Designing a nanobody against an LLM class flavin-dependent oxidoreductase

A protein surface that mixes strands, loops and helices asks two things of a binder: to cover nonpolar side chains, and to compensate polar groups for the water they lose. Here that surface belongs to an LLM class flavin-dependent oxidoreductase from the Terrabacteria group, and the binder is a nanobody. All structures and binding effects below are model predictions, not experimental findings.

Target sequence: MLPIVARQADAWHAFGSDDSLARKSRLLDQLAEKAGRDPNAILRSASLSLSRPWDQVRRRAAHLRAAGFGYLIAEWPSEGKGRLSEFVEKVLPELAG

Starting nanobody: QVQLQESGGGLVQAGGSLRLSCAASGTIAGYFGLGWYRQAPGKEREFVAAIGRGGSTDYADSVKGRFTISRDNAKNTVYLQMNSLKPEDTAVYYCAVLGIDLRRGTLDDYWGQGTQVTVSS

Computed backbone of the complex, before any changes:
């Protein structure tokens, strides 16, 4: 999958642990360069659960951003709208960079 | 990018049923949870129901027991089964996902174009 993404895709959504995603993202950099593409032309996204302790949410977002992921898709929190409001107020401002 | 397409709306008499569909497409189709919202004329958009990727569900109190949300991962589609419809359920129904742009520091909601549900008395 990654060689095809590196040659042809504008975006890539990935699954896995922080370490697995960091490794795949670095491999994608290498493959894109070998294919003659700017690795930064590929938008990288991953999933983020809002139903974990906020420190864990912050750490995952920071690790993914450092690994080159610019976009996260949040699952709708099982706790409902109140949890989302907390995220927007307490966490989201800290994820901006 | 994510693209969302609602379908299944229409005109129905009170007490009837409709099934709405939200088909997700684009780069990340089928890998995230979806929420349903609705907006009646002259009112703010309100939450209706949501289903997480793992299958957990949440419902607004006004629809509990009447609406059921489900998903078909093979089709990248989320369904809203609406039973025992009432005139107050009349609205444009939207599906949405919640995106976080880490480079801009913004929350982006991807919304579909909406599908009209009209319940006549």
């Amino acid at each position: 999958m990654l060689p095809i993404v590196a040659r042809q895709a504008d975006a890539w959504h990935a699954f896995g642990s922080d370490d697995s995603l960091a490794r795949k993202s670095r491999l994608l950099d290498q493959l894109a360069e070998k294919a003659g593409r700017d690795p930064n032309a590929i938008l990288r996204s991953a999933s983020l659960s809002l139903s974990r302790p906020w420190d864990q949410v912050r750490r995952r977002a920071a690790h993914l951003r450092a690994a080159g992921f610019g976009y996260l898709i949040a699952e709708w929190p099982s706790e409902g709208k109140g949890r989302l409001s907390e995220f927007v107020e307490k966490v989201l401002p800290e994820l901006a960079g | 990018q994510v693209q969302l397409q609602e379908s299944g709306g229409g005109l129905v008499q009170a007490g009837g049923s409709l099934r709405l569909s939200c088909a997700a497409s684009g780069t990340i189709a089928g890998y995230f949870g979806l929420g349903w919202y609705r907006q009646a004329p002259g009112k703010e958009r309100e939450f209706v129901a949501a289903i997480g990727r793992g299958g957990s569900t949440d419902y607004a109190d006004s629809v509990k027991g009447r609406f059921t949300i489900s998903r078909d991962n093979a089709k990248n589609t989320v369904y809203l089964q609406m039973n025992s419809l009432k005139p107050e359920d009349t609205a444009v129904y939207y599906c949405a996902v919640l995106g976080i742009d880490l480079r801009r520091g913004t929350l982006d909601d991807y919304w579909g174009q909406g599908t009209q549900v009209t319940v006549s008395s």

Numbering is sequential along each chain, with no antibody scheme. Target residues are labelled as such, and all others are the binder's. At the start, CDR3 pairs its backbone with target G70, L72 and A74, CDR1 covers target H13, F15 and I73, and framework residues meet target W76. Each variant is made from the current lead, the best design so far.

The first variant is F32M/R53K/D58P. F32 rests on target I73, R53 lies against target F15, and D58 grazes target G80 and K81. Carrying these substitutions, the binder is predicted to bind about like the starting design, which stays the lead. M32 has no steady contact, and P58 only brushes target S78. K53 keeps target F15 and adds target S47, but sits near the like charge of target R60.

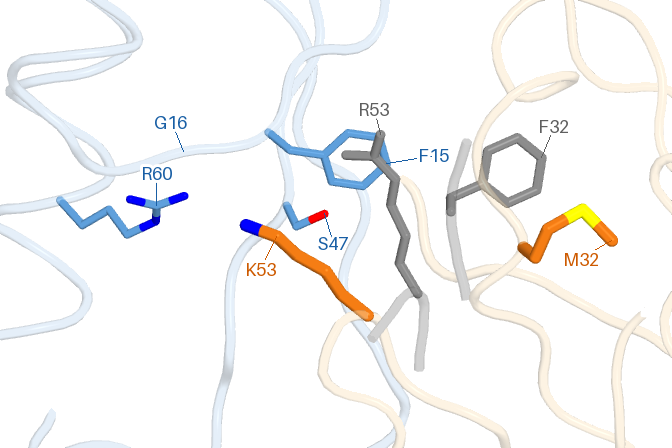
R53K and F32M near target F15, S47 and R60, with the old binder laid onto the new pose, old side chains gray, new ones orange and target residues blue. Dashes in these pictures mark polar contacts in a single prediction; some don't hold up in repeat predictions, and the text doesn't count them.

F32W enlarges the ring that rests on target I73. Built from the current lead, this variant is modelled as neither stronger nor weaker, and is not kept. W32 touches the same residue, so the larger ring seems to find nothing more to cover.

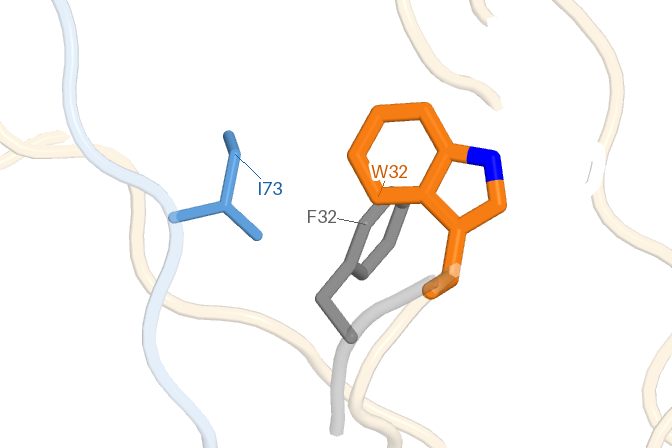
F32W beside target I73.

R53F/G105Q replaces the arginine against target F15 and a CDR3 glycine that skims target L92 and A96. The predicted effect is a rise in affinity, and this becomes the current lead. F53 stays on target F15, while Q105 lies against target L92 and A96 and hydrogen-bonds to the former's backbone. Either the pairing of aromatic rings or the new reach to the end of the helix could explain the gain.

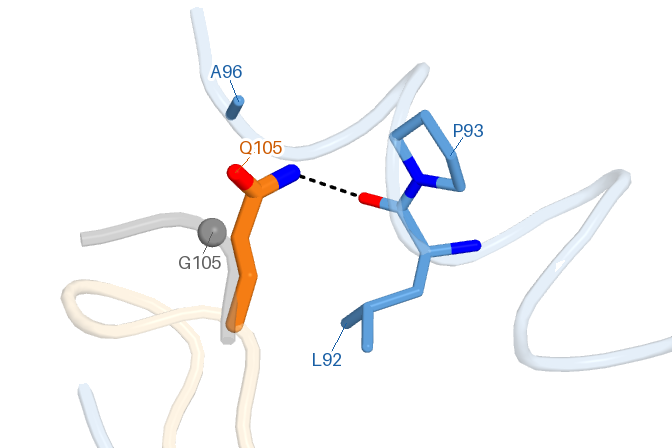
G105Q with target L92, P93 and A96.

I28L/G33N/G35A alters CDR1, where I28 touches target I73 and both glycines hardly reach target E75. The sequence containing them is predicted to bind more tightly and is carried forward. L28 spreads over target A11, S45 and I73, and A35 meets target W76. N33 lies against target E75, hydrogen-bonds to the backbone of target A74, and bonds through its own backbone to target W76. Modest side chains probably fill space the glycines left empty, though no single substitution can be credited.

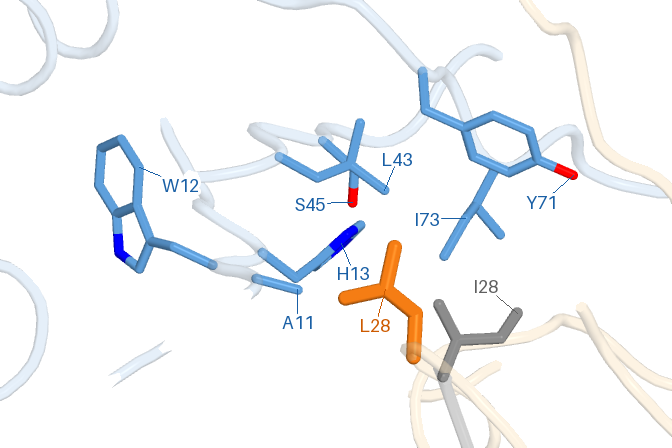
I28L among target A11, H13, S45 and I73, with the old binder laid onto the new pose.

Next is L34I/L98R/G99D. L98 pairs its backbone with target A74 and nestles against target W76 and L84, while L34 grazes target W76 and G99 grazes target Y71 and L72. This variant is expected to lose a great deal of affinity and is dropped. D99 hydrogen-bonds to target Y71, but I34 and R98 hold no steady contact, and backbone bonds to target W76 disappear. A charge in the leucine's nonpolar niche is a likely cause.

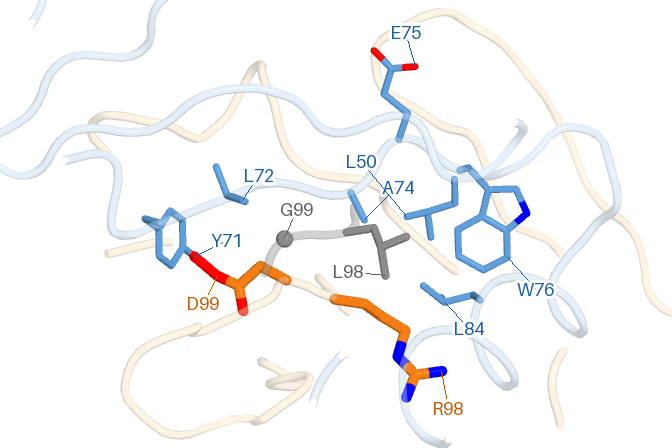
L98R and G99D with target Y71, A74, W76 and L84.

In A96Y/L107S, the old alanine touches target W76 and bonds to it through the backbone, and the old leucine covers target L84 and V88. Carrying both substitutions, the binder is predicted to bind much like the current lead, which stays. Y96 has no steady contact, and S107 only skims target L92. F47 and A50 now meet target W76, which may offset these losses and the lost backbone bonds of N33 and L98.

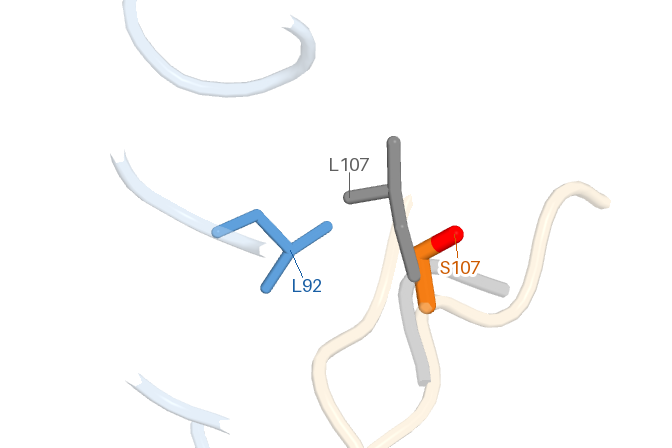
L107S near target L92, with the old binder laid onto the new pose.

D101Y/L102F/R103L rewrites the middle of CDR3. D101 touches target Y71, L102 sits against target R65 and L72 while pairing with target G70, and R103 brushes target L43 and G70. Against the current lead, this is the weaker binder in the model, and it is set aside. The pose shifts: Y101 pairs with target L72, F102 moves to target Y71, and L103 takes over target R65 and L72. The loop appears to slip into a less favorable register.

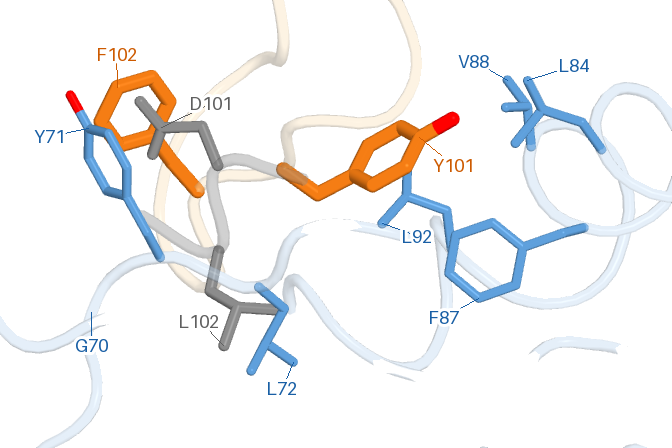
L102F and D101Y with target Y71, L72, F87, V88 and L92.

L28R/F53S/I100L affects all three loops. L28 covers target A11, S45 and I73, F53 meets target F15, and I100 contacts target L72, A74 and F87. The computed effect is a large drop in affinity, so the lead stands. R28 lies on target H13, S53 leaves target F15, and L100 keeps its backbone pairing but leans toward target L92. Lost nonpolar contact at any of the three could be responsible.

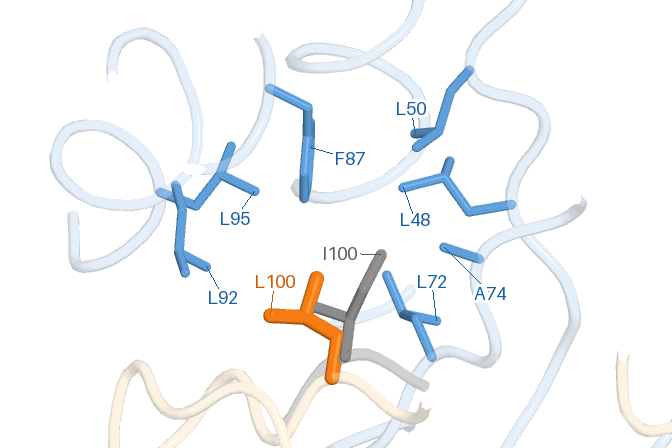
I100L among target L72, A74, F87 and L92.

D58N/D108T removes two negative charges that lightly touch target S78 and Y71, respectively. This sequence is predicted to bind with about unchanged tightness and is not kept. N58 has no steady contact. T108 hydrogen-bonds to target Y71 and rests against it, but D101 lets go of that ring, so one contact may simply replace another.

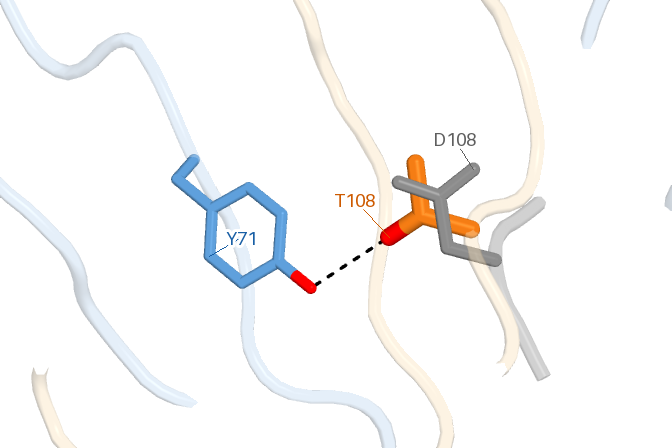
D108T beside target Y71.

L28P/L102E replaces two leucines, one on target A11, S45 and I73, the other on target R65, G70 and L72. The variant is expected to lose much of its affinity and is discarded. The model cannot place it reliably, so there are no contacts to interpret. On general grounds, proline could distort CDR1, and glutamate may suit the neighborhood of target L72 poorly despite the nearby arginine.

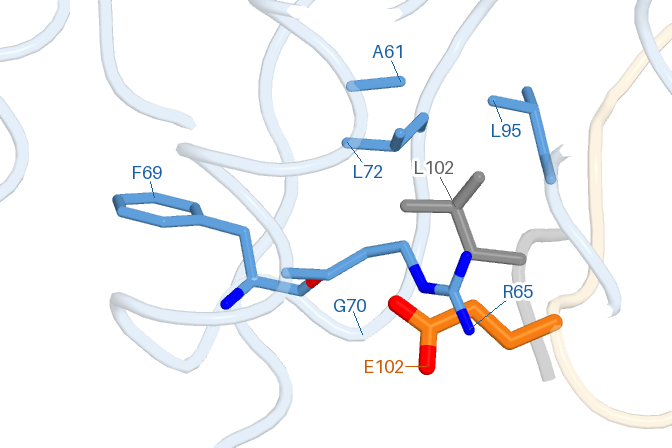
L102E with target R65, G70, L72 and L95.

G99I adds a side chain where glycine scarcely reaches target Y71 and L72. Carrying it, the binder is predicted to bind better and becomes the current lead. I99 lies across target Y71 and I73, while T27 gains a backbone hydrogen bond to target Y71 and L28 also reaches that ring. Alternate side chains on a strand point the same way, so the isoleucine plausibly covers one continuous nonpolar patch.

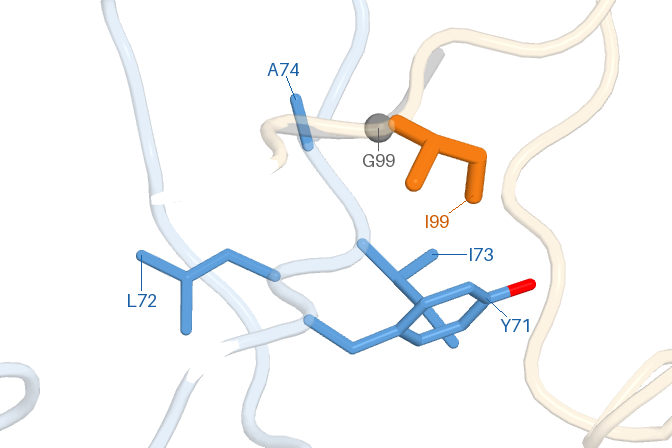
G99I along target Y71, L72, I73 and A74.

L34F/D58N/D101R changes residues in only glancing contact with target W76, S78 and G70, respectively. Built from the current lead, it is modelled as the stronger binder and takes its place. The new side chains remain just as peripheral, I100 loses side-chain contact with target L72, and R103 comes near the like charge of target R65. The contacts do not explain this gain.

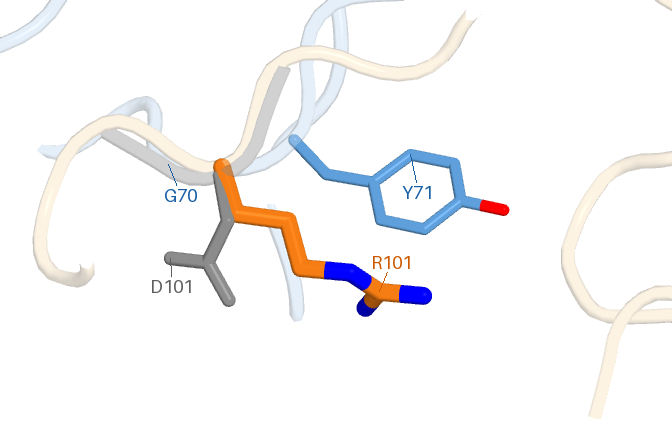
D101R near target G70 and Y71.

L28I restores the starting residue where leucine now touches target A11, H13 and Y71. The predicted effect is lower affinity, so leucine stays. I28 contacts target Y71 and I73, and T27 loses its hold on target Y71. The two isomers differ only in branching, which suggests that shape matters here as well as nonpolar character.

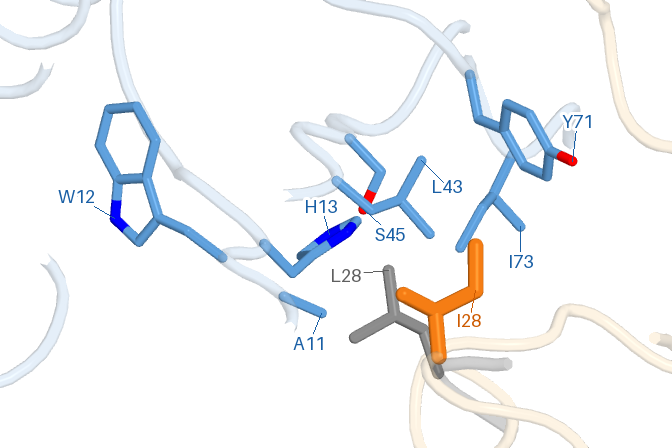
L28I among target A11, H13, Y71 and I73.

A96W replaces the alanine that touches and hydrogen-bonds to target W76. The sequence containing it is predicted to bind far more loosely and is dropped. W96 reaches target W76 and L84, but the backbone bonds from positions 27, 33 and 96 are gone. Since tyrosine is tolerated here alongside L107S, size alone is an incomplete explanation. Tryptophan may wedge into the interface where tyrosine stays clear.

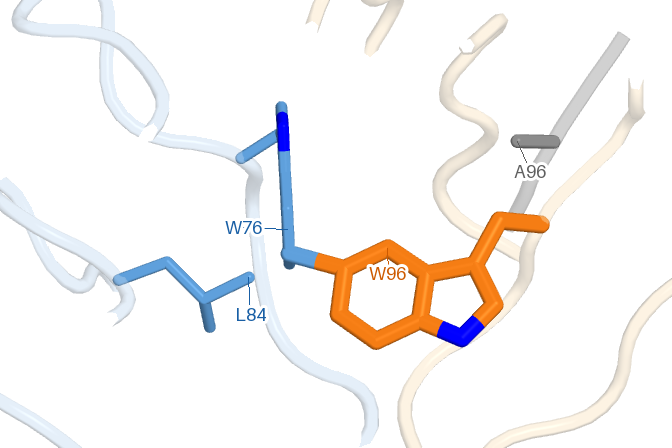
A96W with target W76 and L84.

In Y31F/N33G/R101H, the old tyrosine covers target H13 and F15, the asparagine bonds to target A74 and W76, and the arginine skims target G70 and Y71. This variant is expected to lose affinity and is not kept. F31 retains the tyrosine's partners and H101 rests on target Y71, but G33 makes none of the asparagine's hydrogen bonds. That loss is the likeliest cause, although it is not isolated.

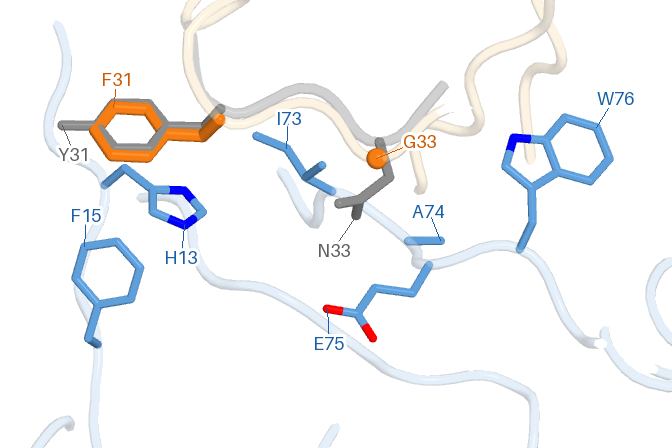
N33G and Y31F with target H13, F15, A74, E75 and W76.

Y31S/A35F shrinks the residue over target H13 and F15 and enlarges the one against target W76. Carrying the pair, the binder is predicted to bind far worse, and the lead is unchanged. S31 no longer reaches target F15. F35 touches target E75 and W76, while N33 loses its bond to the latter. Lost ring contact and crowding may both contribute.

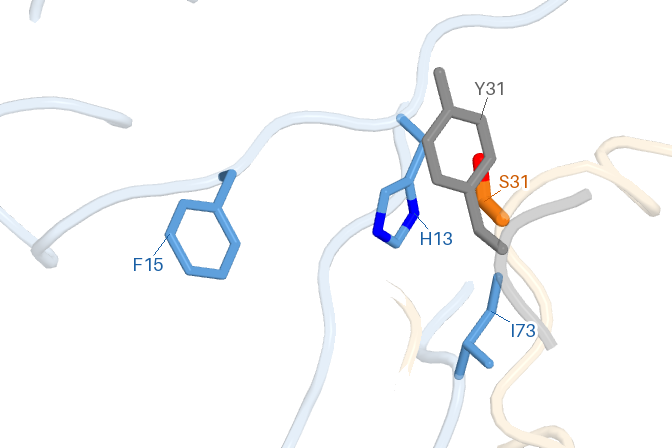
Y31S near target H13, F15 and I73.

Y31I changes only the tyrosine on target H13 and F15. Compared with the current lead, it is modelled as much the weaker binder and is set aside. I31 keeps target H13 but trades target F15 for target I73, and T27 comes away from target Y71. A flat ring probably spans this patch and positions CDR1 in a way that a branched side chain cannot.

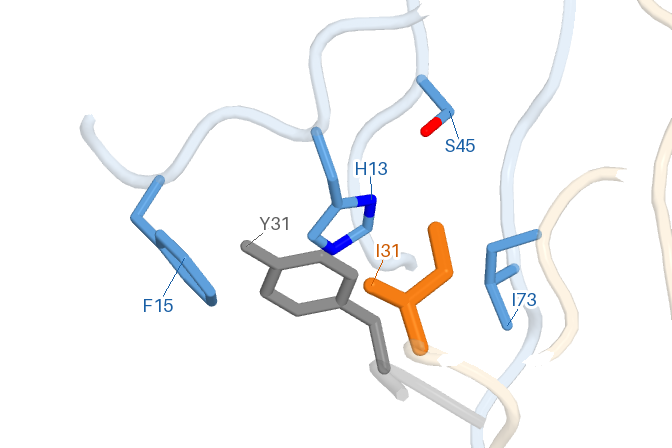
Y31I with target H13, F15, S45 and I73.

In T27F/L98M/L107V, the old threonine bonds through its backbone to target Y71, L98 contacts target A74, W76 and L84, and L107 covers target L84, F87 and V88. The predicted effect is a steep fall in affinity, so the variant is dropped. M98 keeps the leucine's contacts. F27 touches target L43 and Y71 without the hydrogen bond, L28 loses its previous partners, and V107 touches target F87 and L92. Disturbance of CDR1 is a plausible cause, but the three effects cannot be separated.

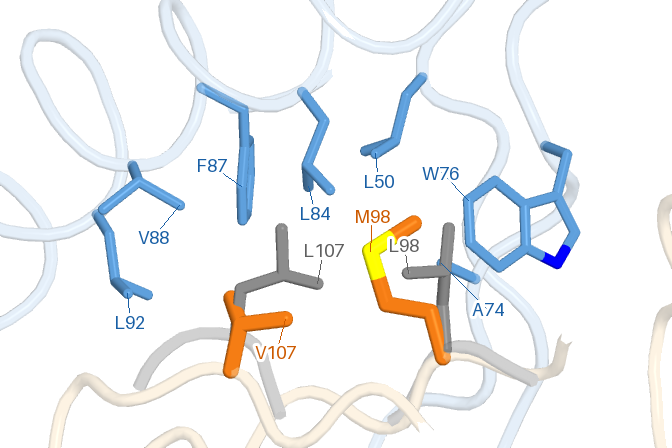
L98M and L107V among target A74, W76, L84, F87 and V88.

The best design overall is I28L/G33N/L34F/G35A/R53F/D58N/G99I/D101R/G105Q. It is predicted to bind far better than the starting nanobody, and its interface is modelled with confidence.

Final sequence: QVQLQESGGGLVQAGGSLRLSCAASGTLAGYFNFAWYRQAPGKEREFVAAIGFGGSTNYADSVKGRFTISRDNAKNTVYLQMNSLKPEDTAVYYCAVLIIRLRRQTLDDYWGQGTQVTVSS

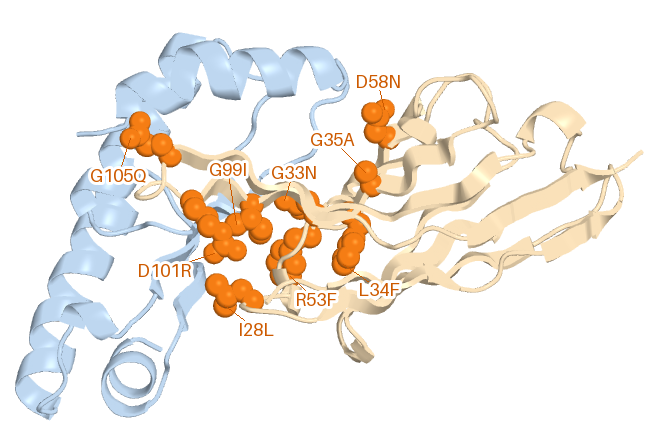
The whole final complex, with the target pale blue, the binder pale orange and side chains that differ from the start as orange spheres.

The predictions favor a binder whose CDR3 backbone, at L98, I100 and L102, pairs with target A74, L72 and G70, with nonpolar side chains around those bonds. Isoleucine at 99, over target Y71 and I73, is the one gain traced to a single substitution. In CDR1, they favor leucine over isoleucine at 28 and an aromatic ring at 31 against target H13 and F15. Hydrogen-bonding amides at 33 and 105, alanine at 35 beside target W76, and phenylalanine at 53 on target F15 also belong to improved designs, although each arrives with other substitutions, as do the peripheral F34, N58 and R101. Positions 32, 58 and 108 appear tolerant.

The predictions disfavor tryptophan at 96 and isoleucine at 31. On the less direct evidence of combined substitutions, they also disfavor charge in place of the leucines at 28, 98 and 102, proline at 28, large rings at 27 and 35, and changes that shift the register of CDR3. Extra bulk seems to help where it fills a gap and leaves the neighboring backbone hydrogen bonds intact.